Side-chain edits in a minibinder against a ribonuclease P protein

The binder covered a surface of the ribonuclease P protein component from Methyloversatilis where a helix bearing exposed phenylalanines lay beside several strands, bordered by loops rich in arginine and lysine. All structures and binding outcomes described here were predicted by computation, and none was measured.

Target sequence: MTAGSTSPASHGNFAFRPEYRLRKTDEFSSVFALRRTQRSRHFVIHHGPSAIGGARLGVVVAKRHLKRANARNLVKRVAREAFRHLRSELKPLDIVLRLNARPDSLDRHHLRTELDALLCRVRRPDDKAATETAR

Starting minibinder, 83 residues: QNAFEMMYEAAEDIKNPDLKEGVEYMLNVLHDMGLEDEKMVKKMAEFIKKYAKKDPSSLKEFKEVLKKHPDNPFAQETLKELQ

A model of the two together, with the target as the first chain:
């Protein structure tokens, strides 16, 4: 089937888009310098205006909080999944999500619930009233 | 004792809580990226210079903290980059 090459996400990593990630140290330092944060029980997000007009994410999971690499990768994956699900609703911000305390458990559901709640704090204002009246 | 452990140790002496958080933040970023020794030193110095544009007293405090760690080669190299 040749139609796979015509899909909107033509590469095998369409769910993982590099342009939606912060990757350079300068990007991380610029976001921090704005000193704008939201905090949850185990995580912090730092945020600032996006260079691309849409939300981007960097994830930091320091070894001092989780010594095992598979645990750190699990947290990073859950964070990226939460972000991908919510991205279209987020303000156009560069976001650094940082693990700030050792989690009580690595249960994906508990991690995801906390991360969803944290990211929802930087959603765009609700446009439901505007949408409902757009006829 | 590795470069990150030595720099986290030096950062404990920072009194300004915003500066301390920023230094630890960048150490975490650099550590997670696997940037070692010379690259860590360079990137930390770049961060502090950028940070200090909004808070010039932070540069002075950070330099004073690094001077208190003469046996820490990474603190001394960072101080040198800030000169």
């Amino acid at each position: 089937m040749t139609a796979g090459s015509t899909s909107p996400a033509s590469h095998g990593n369409f769910a993982f888009r590099p342009e939606y990630r912060l990757r350079k140290t300068d990007e991380f330092s610029s976001v921090f310098a704005l000193r704008r944060t939201q905090r949850s029980r185990h995580f912090v997000i730092h945020h600032g205006p996006s260079a691309i007009g849409g939300a981007r994410l960097g994830v930091v999971v320091a070894k001092r909080h989780l010594k095992r690499a598979n645990a750190r990768n699990l947290v990073k994956r859950v964070a990226r999944e939460a972000f991908r699900h919510l991205r279209s609703e987020l303000k156009p911000l560069d976001i650094v999500l940082r693990l700030n305390a050792r989690p009580d458990s690595l249960d994906r559901h508990h991690l995801r619930t906390e991360l969803d709640a944290l990211l929802c704090r930087v959603r765009r204002p609700d446009d439901k009233a505007a949408t409902e009246t757009a006829r | 004792q590795n470069a990150f452990e030595m720099m986290y140790e030096a950062a404990e002496d920072i009194k300004n809580p915003d500066l301390k958080e920023g230094v630890e933040y960048m150490l975490n970023v650099l550590h997670d990226m696997g940037l070692e020794d010379e690259k860590m030193v360079k990137k930390m110095a770049e961060f502090i210079k950028k940070y200090a544009k909004k808070d010039p007293s932070s540069l002075k405090e950070f330099k004073e903290v690094l001077k208190k760690h003469p046996d820490n080669p990474f603190a001394q190299e960072t101080l040198k980059e800030l000169q």

The binder's second helix supplied most of the starting interface. Its Y25 lay against target F28, F32, H46, V96 and R98, while its E21 and D32 paired with basic target residues. The third helix ran along target T25 to R35, and Y8 of the first helix reached target R64. Below, residues belong to the binder unless marked as the target's.

The first mutant combined M26I in the second helix with K43S and K54L in the third. M26 had rested on target S29 and K43 on target T25, while K54 had only grazed target A33 and L34. The mutant ranked far worse than the starting design. L54 settled against target A33 and R35, but I26 and S43 scarcely reached their former partners. Poorer coverage of the target helix may have outweighed the new contacts, although no single edit could be blamed.

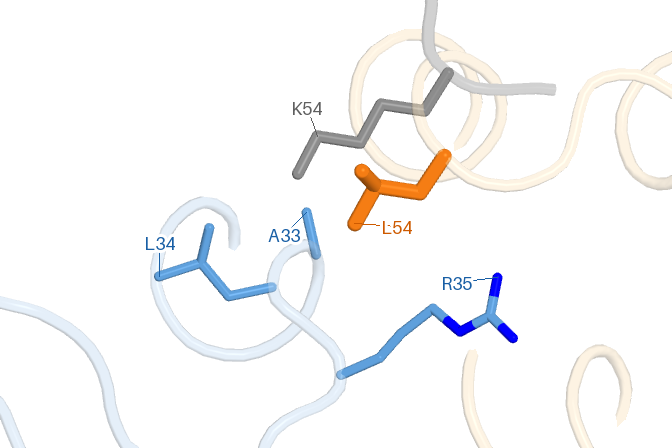
K54L beside target A33, L34 and R35, with the old side chain in gray, the new one in orange and target residues in blue. The close-ups each come from a single predicted structure, whose polar contacts are dashed; a bond that most other predictions lack is treated as absent in the text.

E24Q neutralized a second-helix glutamate that had no lasting contact with the target. The modelled interaction got weaker. Q24 found no partner either, so the contacts did not explain the result. A longer-range attraction to the basic surface may have been lost.

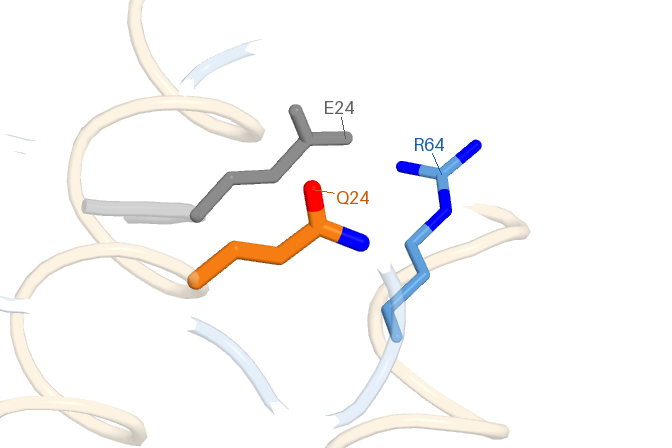
E24Q shown with target R64.

H31D replaced a second-helix histidine that had only brushed target K63. This edit was predicted to improve binding. D31 lay against target A62 and K63, accepting a hydrogen bond from the lysine's backbone and forming a salt bridge with its side chain. A short carboxylate probably suited this loop because it could engage both backbone and charge. The mutant became the best design so far.

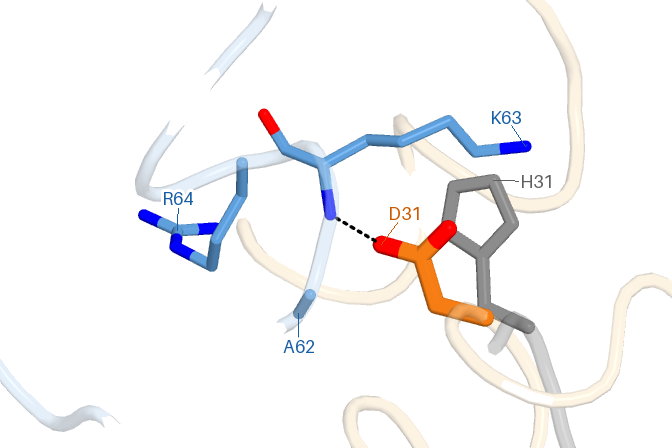
H31D at the target loop carrying A62, K63 and R64.

Y25F, N28D and D71N were then added together. Besides its ring contacts, Y25 had donated a hydrogen bond to the backbone of target F28. N28 had touched target A62 and hydrogen-bonded to target R98, and the loop residue D71 had no regular partner. The combination ranked better. F25 kept the ring contacts without the hydrogen bond, D28 formed salt bridges with target R64 and R98, and N71 stayed out of the interface. Placing an acid between the arginines was a plausible source of the gain, though this was not isolated. With these edits and H31D, the mutant took over as the best design so far.

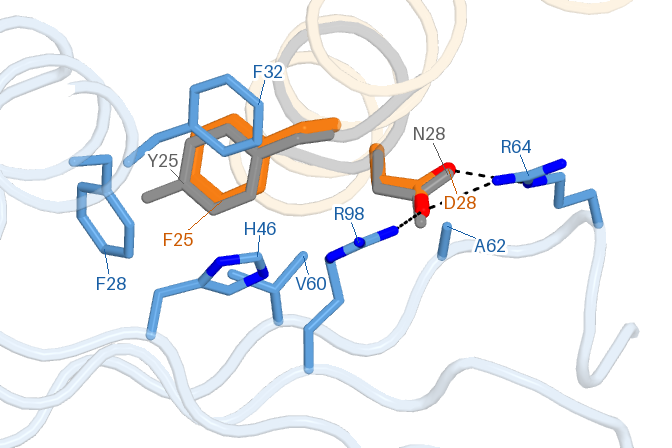
Y25F and N28D among target F28, F32, H46, A62, R64 and R98.

E21N shortened and neutralized a glutamate that had rested on target F32 and formed salt bridges with target R35 and R39. The change was predicted to be tolerated, with no clear gain, and was not carried forward. N21 only skimmed target F32, and both bridges disappeared, as did the hydrogen bond from Y51 to target R35. These interactions apparently contributed little, perhaps because water competed for them.

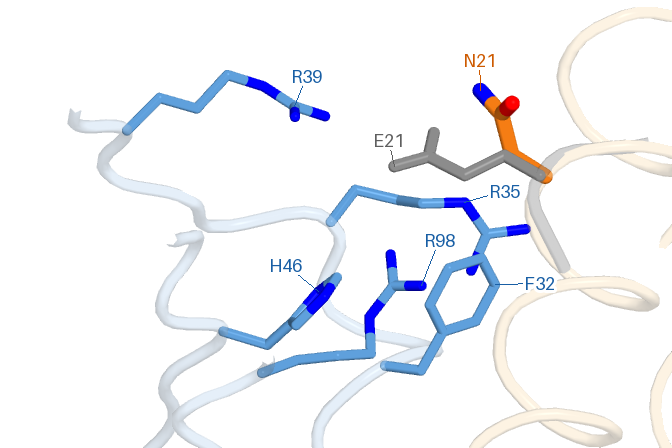
E21N near target F32, R35 and R39.

Another mutant joined E21Q with V29Q and K43Y. E21 had the partners just described, V29 had sat against target F28 and V60, and K43 against target T25. The set was predicted to impair binding severely. Q21 made only faint contacts, Y43 still met target T25, and Q29 kept target F28 but lost target V60. M26 and M33 also lost contacts with the target helix. Since E21N had been tolerated, suspicion fell more on the other edits, particularly the longer, polar side chain at the hydrophobic position 29.

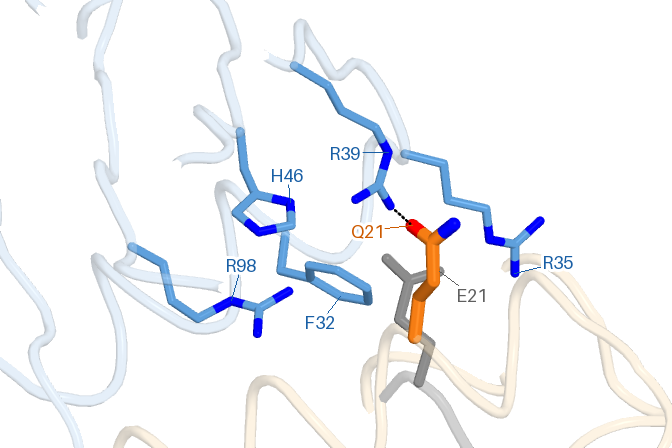
E21Q with target F32, R35, R39 and R98.

D32M exchanged a second-helix aspartate that had touched target V60, hydrogen-bonded to the backbone of target V61 and paired with target K76. The mutant ranked worse. M32 lay against target F28 and V60 but could form neither polar bond. The added hydrophobic contact apparently did not compensate for the carboxylate.

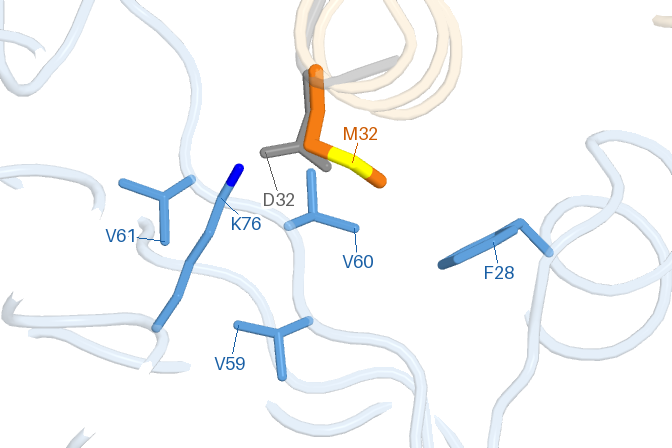
D32M amid target F28, V60, V61 and K76.

D32F was tried with M33V and L35N. D32 had bonded to target V61 and K76, M33 had covered target T25 and F28, and L35, in the following loop, had lightly touched target T25. The modelled interaction got much weaker. F32 of the binder met target V59, V60 and K76 without polar bonds, V33 hardly reached the target helix, and N35 had no stable contact. D31 also lost its salt bridge. The result agreed with a need for the acid at position 32, though the shorter side chain at 33 may have added to the loss.

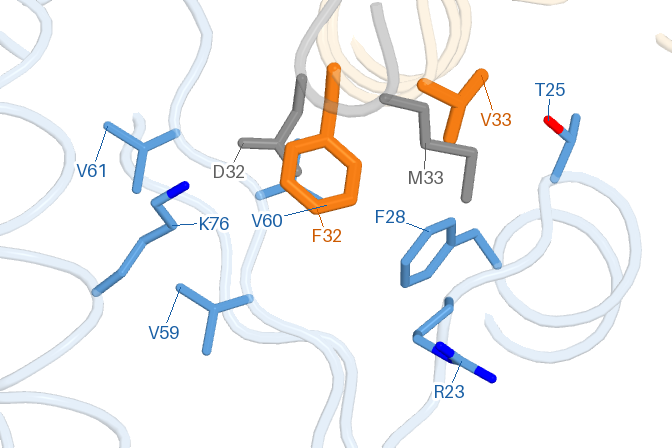
D32F and M33V with target T25, F28, V60, V61 and K76.

L19Y, D31E and L35V were made together. L19 and L35 had marginal contacts with target R35 and T25, respectively, while D31 had held both the backbone and side chain of target K63. These edits were predicted to be highly damaging. Y19 and V35 made no persistent contact, and E31 still touched the lysine but lost the hydrogen bond and the salt bridge. The extra methylene may have put the carboxylate out of register, although the other edits could have contributed.

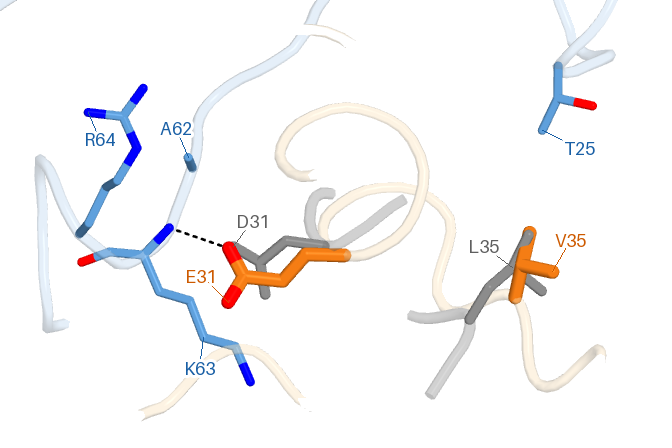
D31E and L35V shown with target T25, A62, K63 and R64.

F25Y was combined with M44L and Y51F, both in the third helix. F25 had occupied the patch around target F28 and F32, M44 had no regular target partner, and Y51 had hydrogen-bonded to target R35. The ranking was essentially unchanged, and the best design so far was retained. Y25 regained its bond to the backbone of target F28, L44 stayed clear of the target, and F51 leaned on target F32 in place of target R35. Unless opposing effects cancelled, neither hydroxyl mattered much.

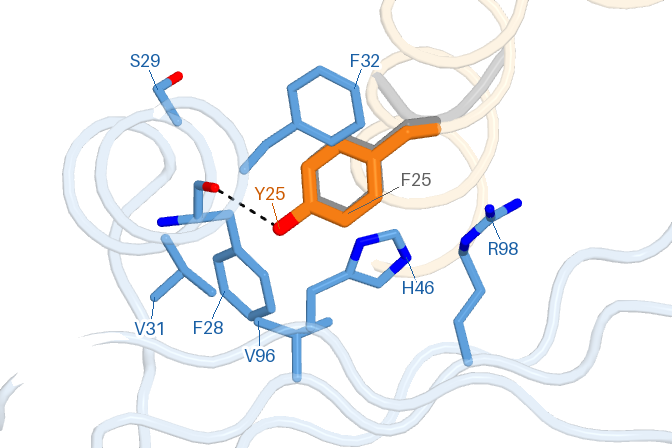
F25Y against target F28, F32, H46, V96 and R98.

Y8F removed the hydroxyl from the tyrosine lying on target R64. It was predicted to be tolerated but offered no advantage, and Y8 was kept. F8 lay on the same arginine, suggesting that the ring was sufficient for this contact.

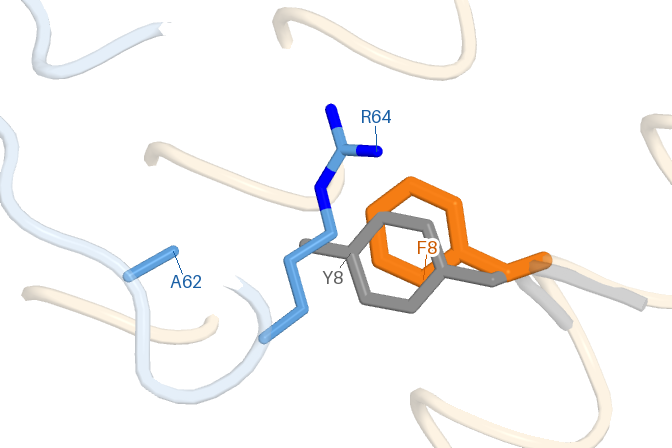
Y8F next to target A62 and R64.

Y8W, E21W and L30M came as a set. Y8 had contacted target R64, E21 had met target F32, R35 and R39, and L30 in the second helix had grazed target T25. Together they were predicted to weaken binding. W8 stayed on the arginine, M30 had no lasting contact, and W21 spread across target F32, R39, V44, H46, R98 and N100. Meanwhile, D28 sat less closely against target R98, and F47 left target S29. The bulky rings may have unsettled neighbouring contacts, so that wider coverage brought no benefit.

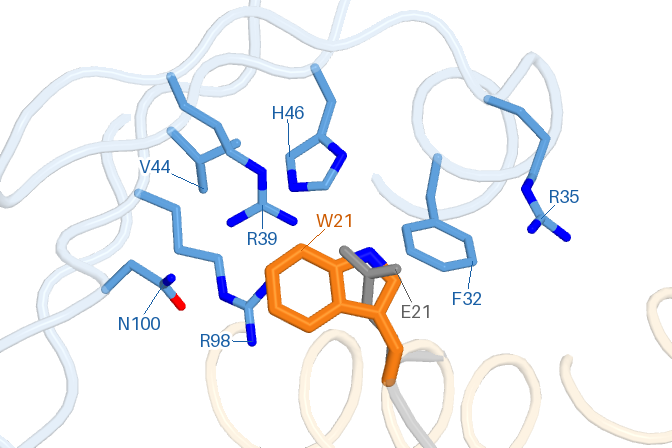
E21W with target F32, R39, V44, H46, R98 and N100.

F25Q, D28Y and D31Y altered the ring on the target's hydrophobic patch and the aspartates paired with target K63, R64 and R98. This mutant ranked far worse. Q25 retained only target F32 and R98, Y28 touched target A62 and R64 without salt bridges, and Y31 lost hold of the target. V29 and D32 also drew away from target V60. Hydrophobic coverage and charge pairing were lost together, and either could have accounted for the decline.

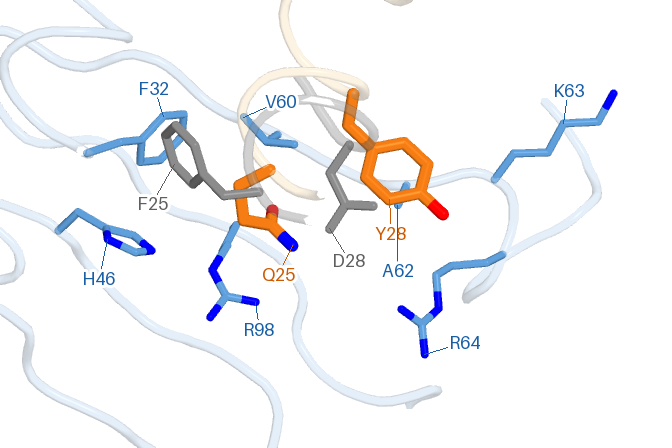
F25Q and D28Y near target F32, H46, A62, R64 and R98.

Y8Q, V29N and F47Q put amides in place of residues that had touched, in turn, target R64, target F28 and V60, and target S29 and F32. A large loss of binding strength was predicted. Each new side chain made only glancing contacts, and M26 and M33 slipped from target S29 and F28. As with V29Q, a polar residue at position 29 accompanied a looser hydrophobic interface, but again it was not tested alone.

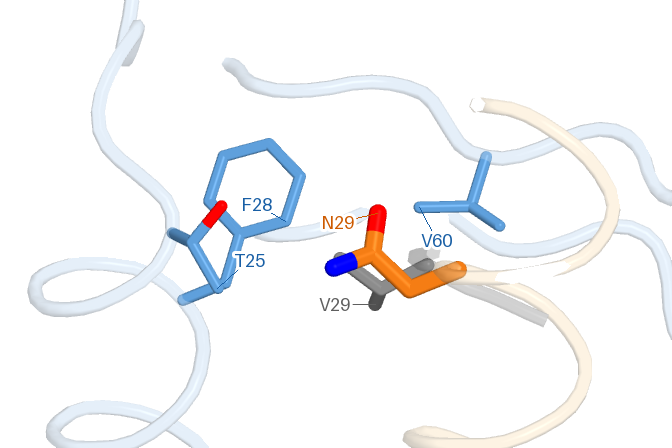
V29N beside target T25, F28 and V60.

F25M, D28N and L30T changed the ring on the hydrophobic patch, the acid between target R64 and R98, and the leucine just reaching target T25. The modelled interaction became weaker. M25 kept most of the ring's partners but missed target V96, N28 had a hydrogen bond to target R98 in place of the salt bridges, and T30 made no regular contact. This fitted a preference for a ring at 25 and a charge at 28, without separating either from the effect of L30T.

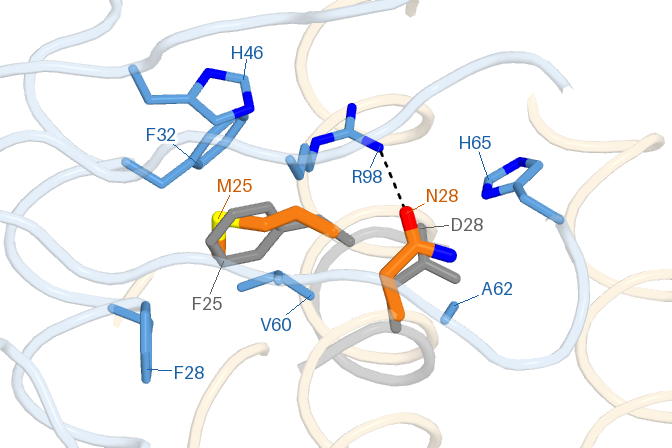
F25M and D28N among target F28, F32, H46, A62 and R98.

L30R changed only the leucine that had skimmed target T25. It was predicted to impair binding sharply. R30 found no consistent partner. Although K43 gained a salt bridge with target D26, V29 lost target V60 and M33 lost target T25 and F28. The leucine may have supported these neighbours within the binder, and an added positive charge may also have been unfavorable near so basic a target.

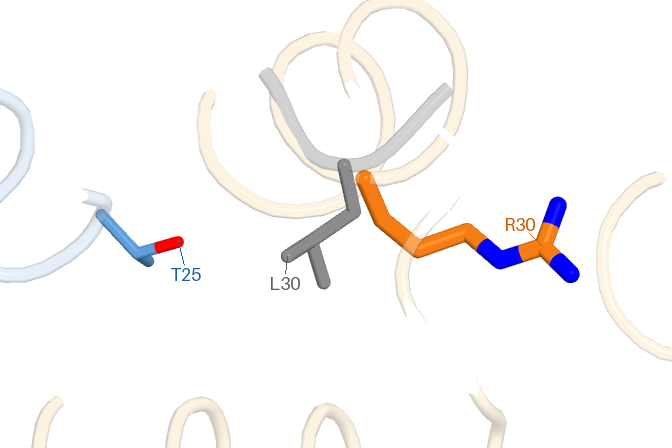
L30R shown with target T25.

E21I, M33E and Y51W were introduced together. E21 had contacted target F32, R35 and R39, M33 had lain on target T25 and F28, and Y51 had bonded to target R35. The mutant ranked worse. I21 kept only target F32, W51 rested on target F32 and R35, and E33 hydrogen-bonded to target T25 but left target F28. Because positions 21 and 51 had accepted other changes, loss of the methionine's hydrophobic contact was a likely, though unproven, cause.

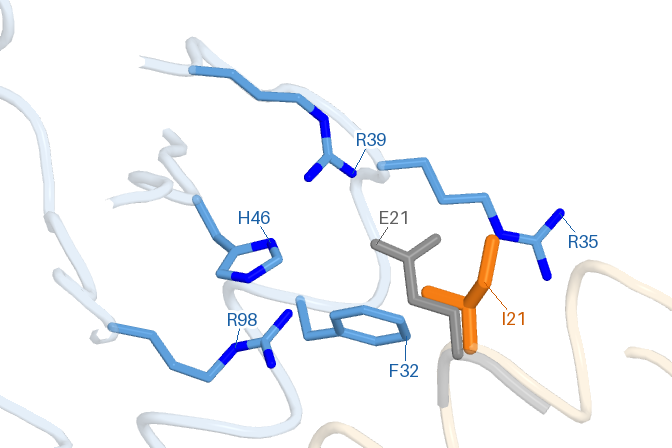
E21I near target F32, R35 and R39.

The best design overall carried Y25F, N28D, H31D and D71N. It ranked far better than the starting design, and its interface was predicted with confidence.

Final sequence: QNAFEMMYEAAEDIKNPDLKEGVEFMLDVLDDMGLEDEKMVKKMAEFIKKYAKKDPSSLKEFKEVLKKHPNNPFAQETLKELQ

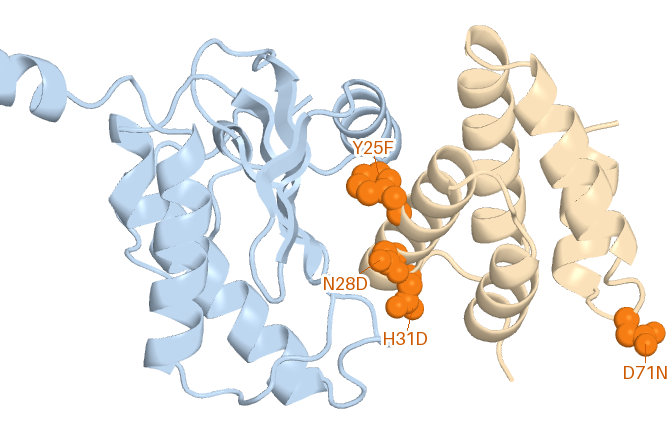
The whole final complex, with the target in pale blue, the binder in pale orange and side chains that differ from the start as orange spheres.

The predictions favored a binder whose second helix offers this target a hydrophobic face edged with short acids. The face consisted of phenylalanine or tyrosine at position 25 over target F28, F32, H46 and V96, valine at 29 against target F28 and V60, and methionine at 33 over target T25 and F28. M26, K43 and F47 covered the target helix, and L30 appeared to give indirect support. Aspartate was favored at 31 for the backbone and side chain of target K63, and at 32 for the backbone of target V61 and the charge of target K76, each supported by a single-edit comparison. Aspartate at 28, between target R64 and R98, was favored on evidence from combined edits only.

There was room for asparagine at 21 and for phenylalanine at 8 and probably 51. The predictions argued against neutralizing E24, placing arginine at 30 or trading the acid at 32 for a hydrophobic group. With less certainty, they also disfavored polar residues at 25, 29, 33 and 47, longer or bulkier replacements for the aspartates, and large rings that gained contacts while their neighbours lost them.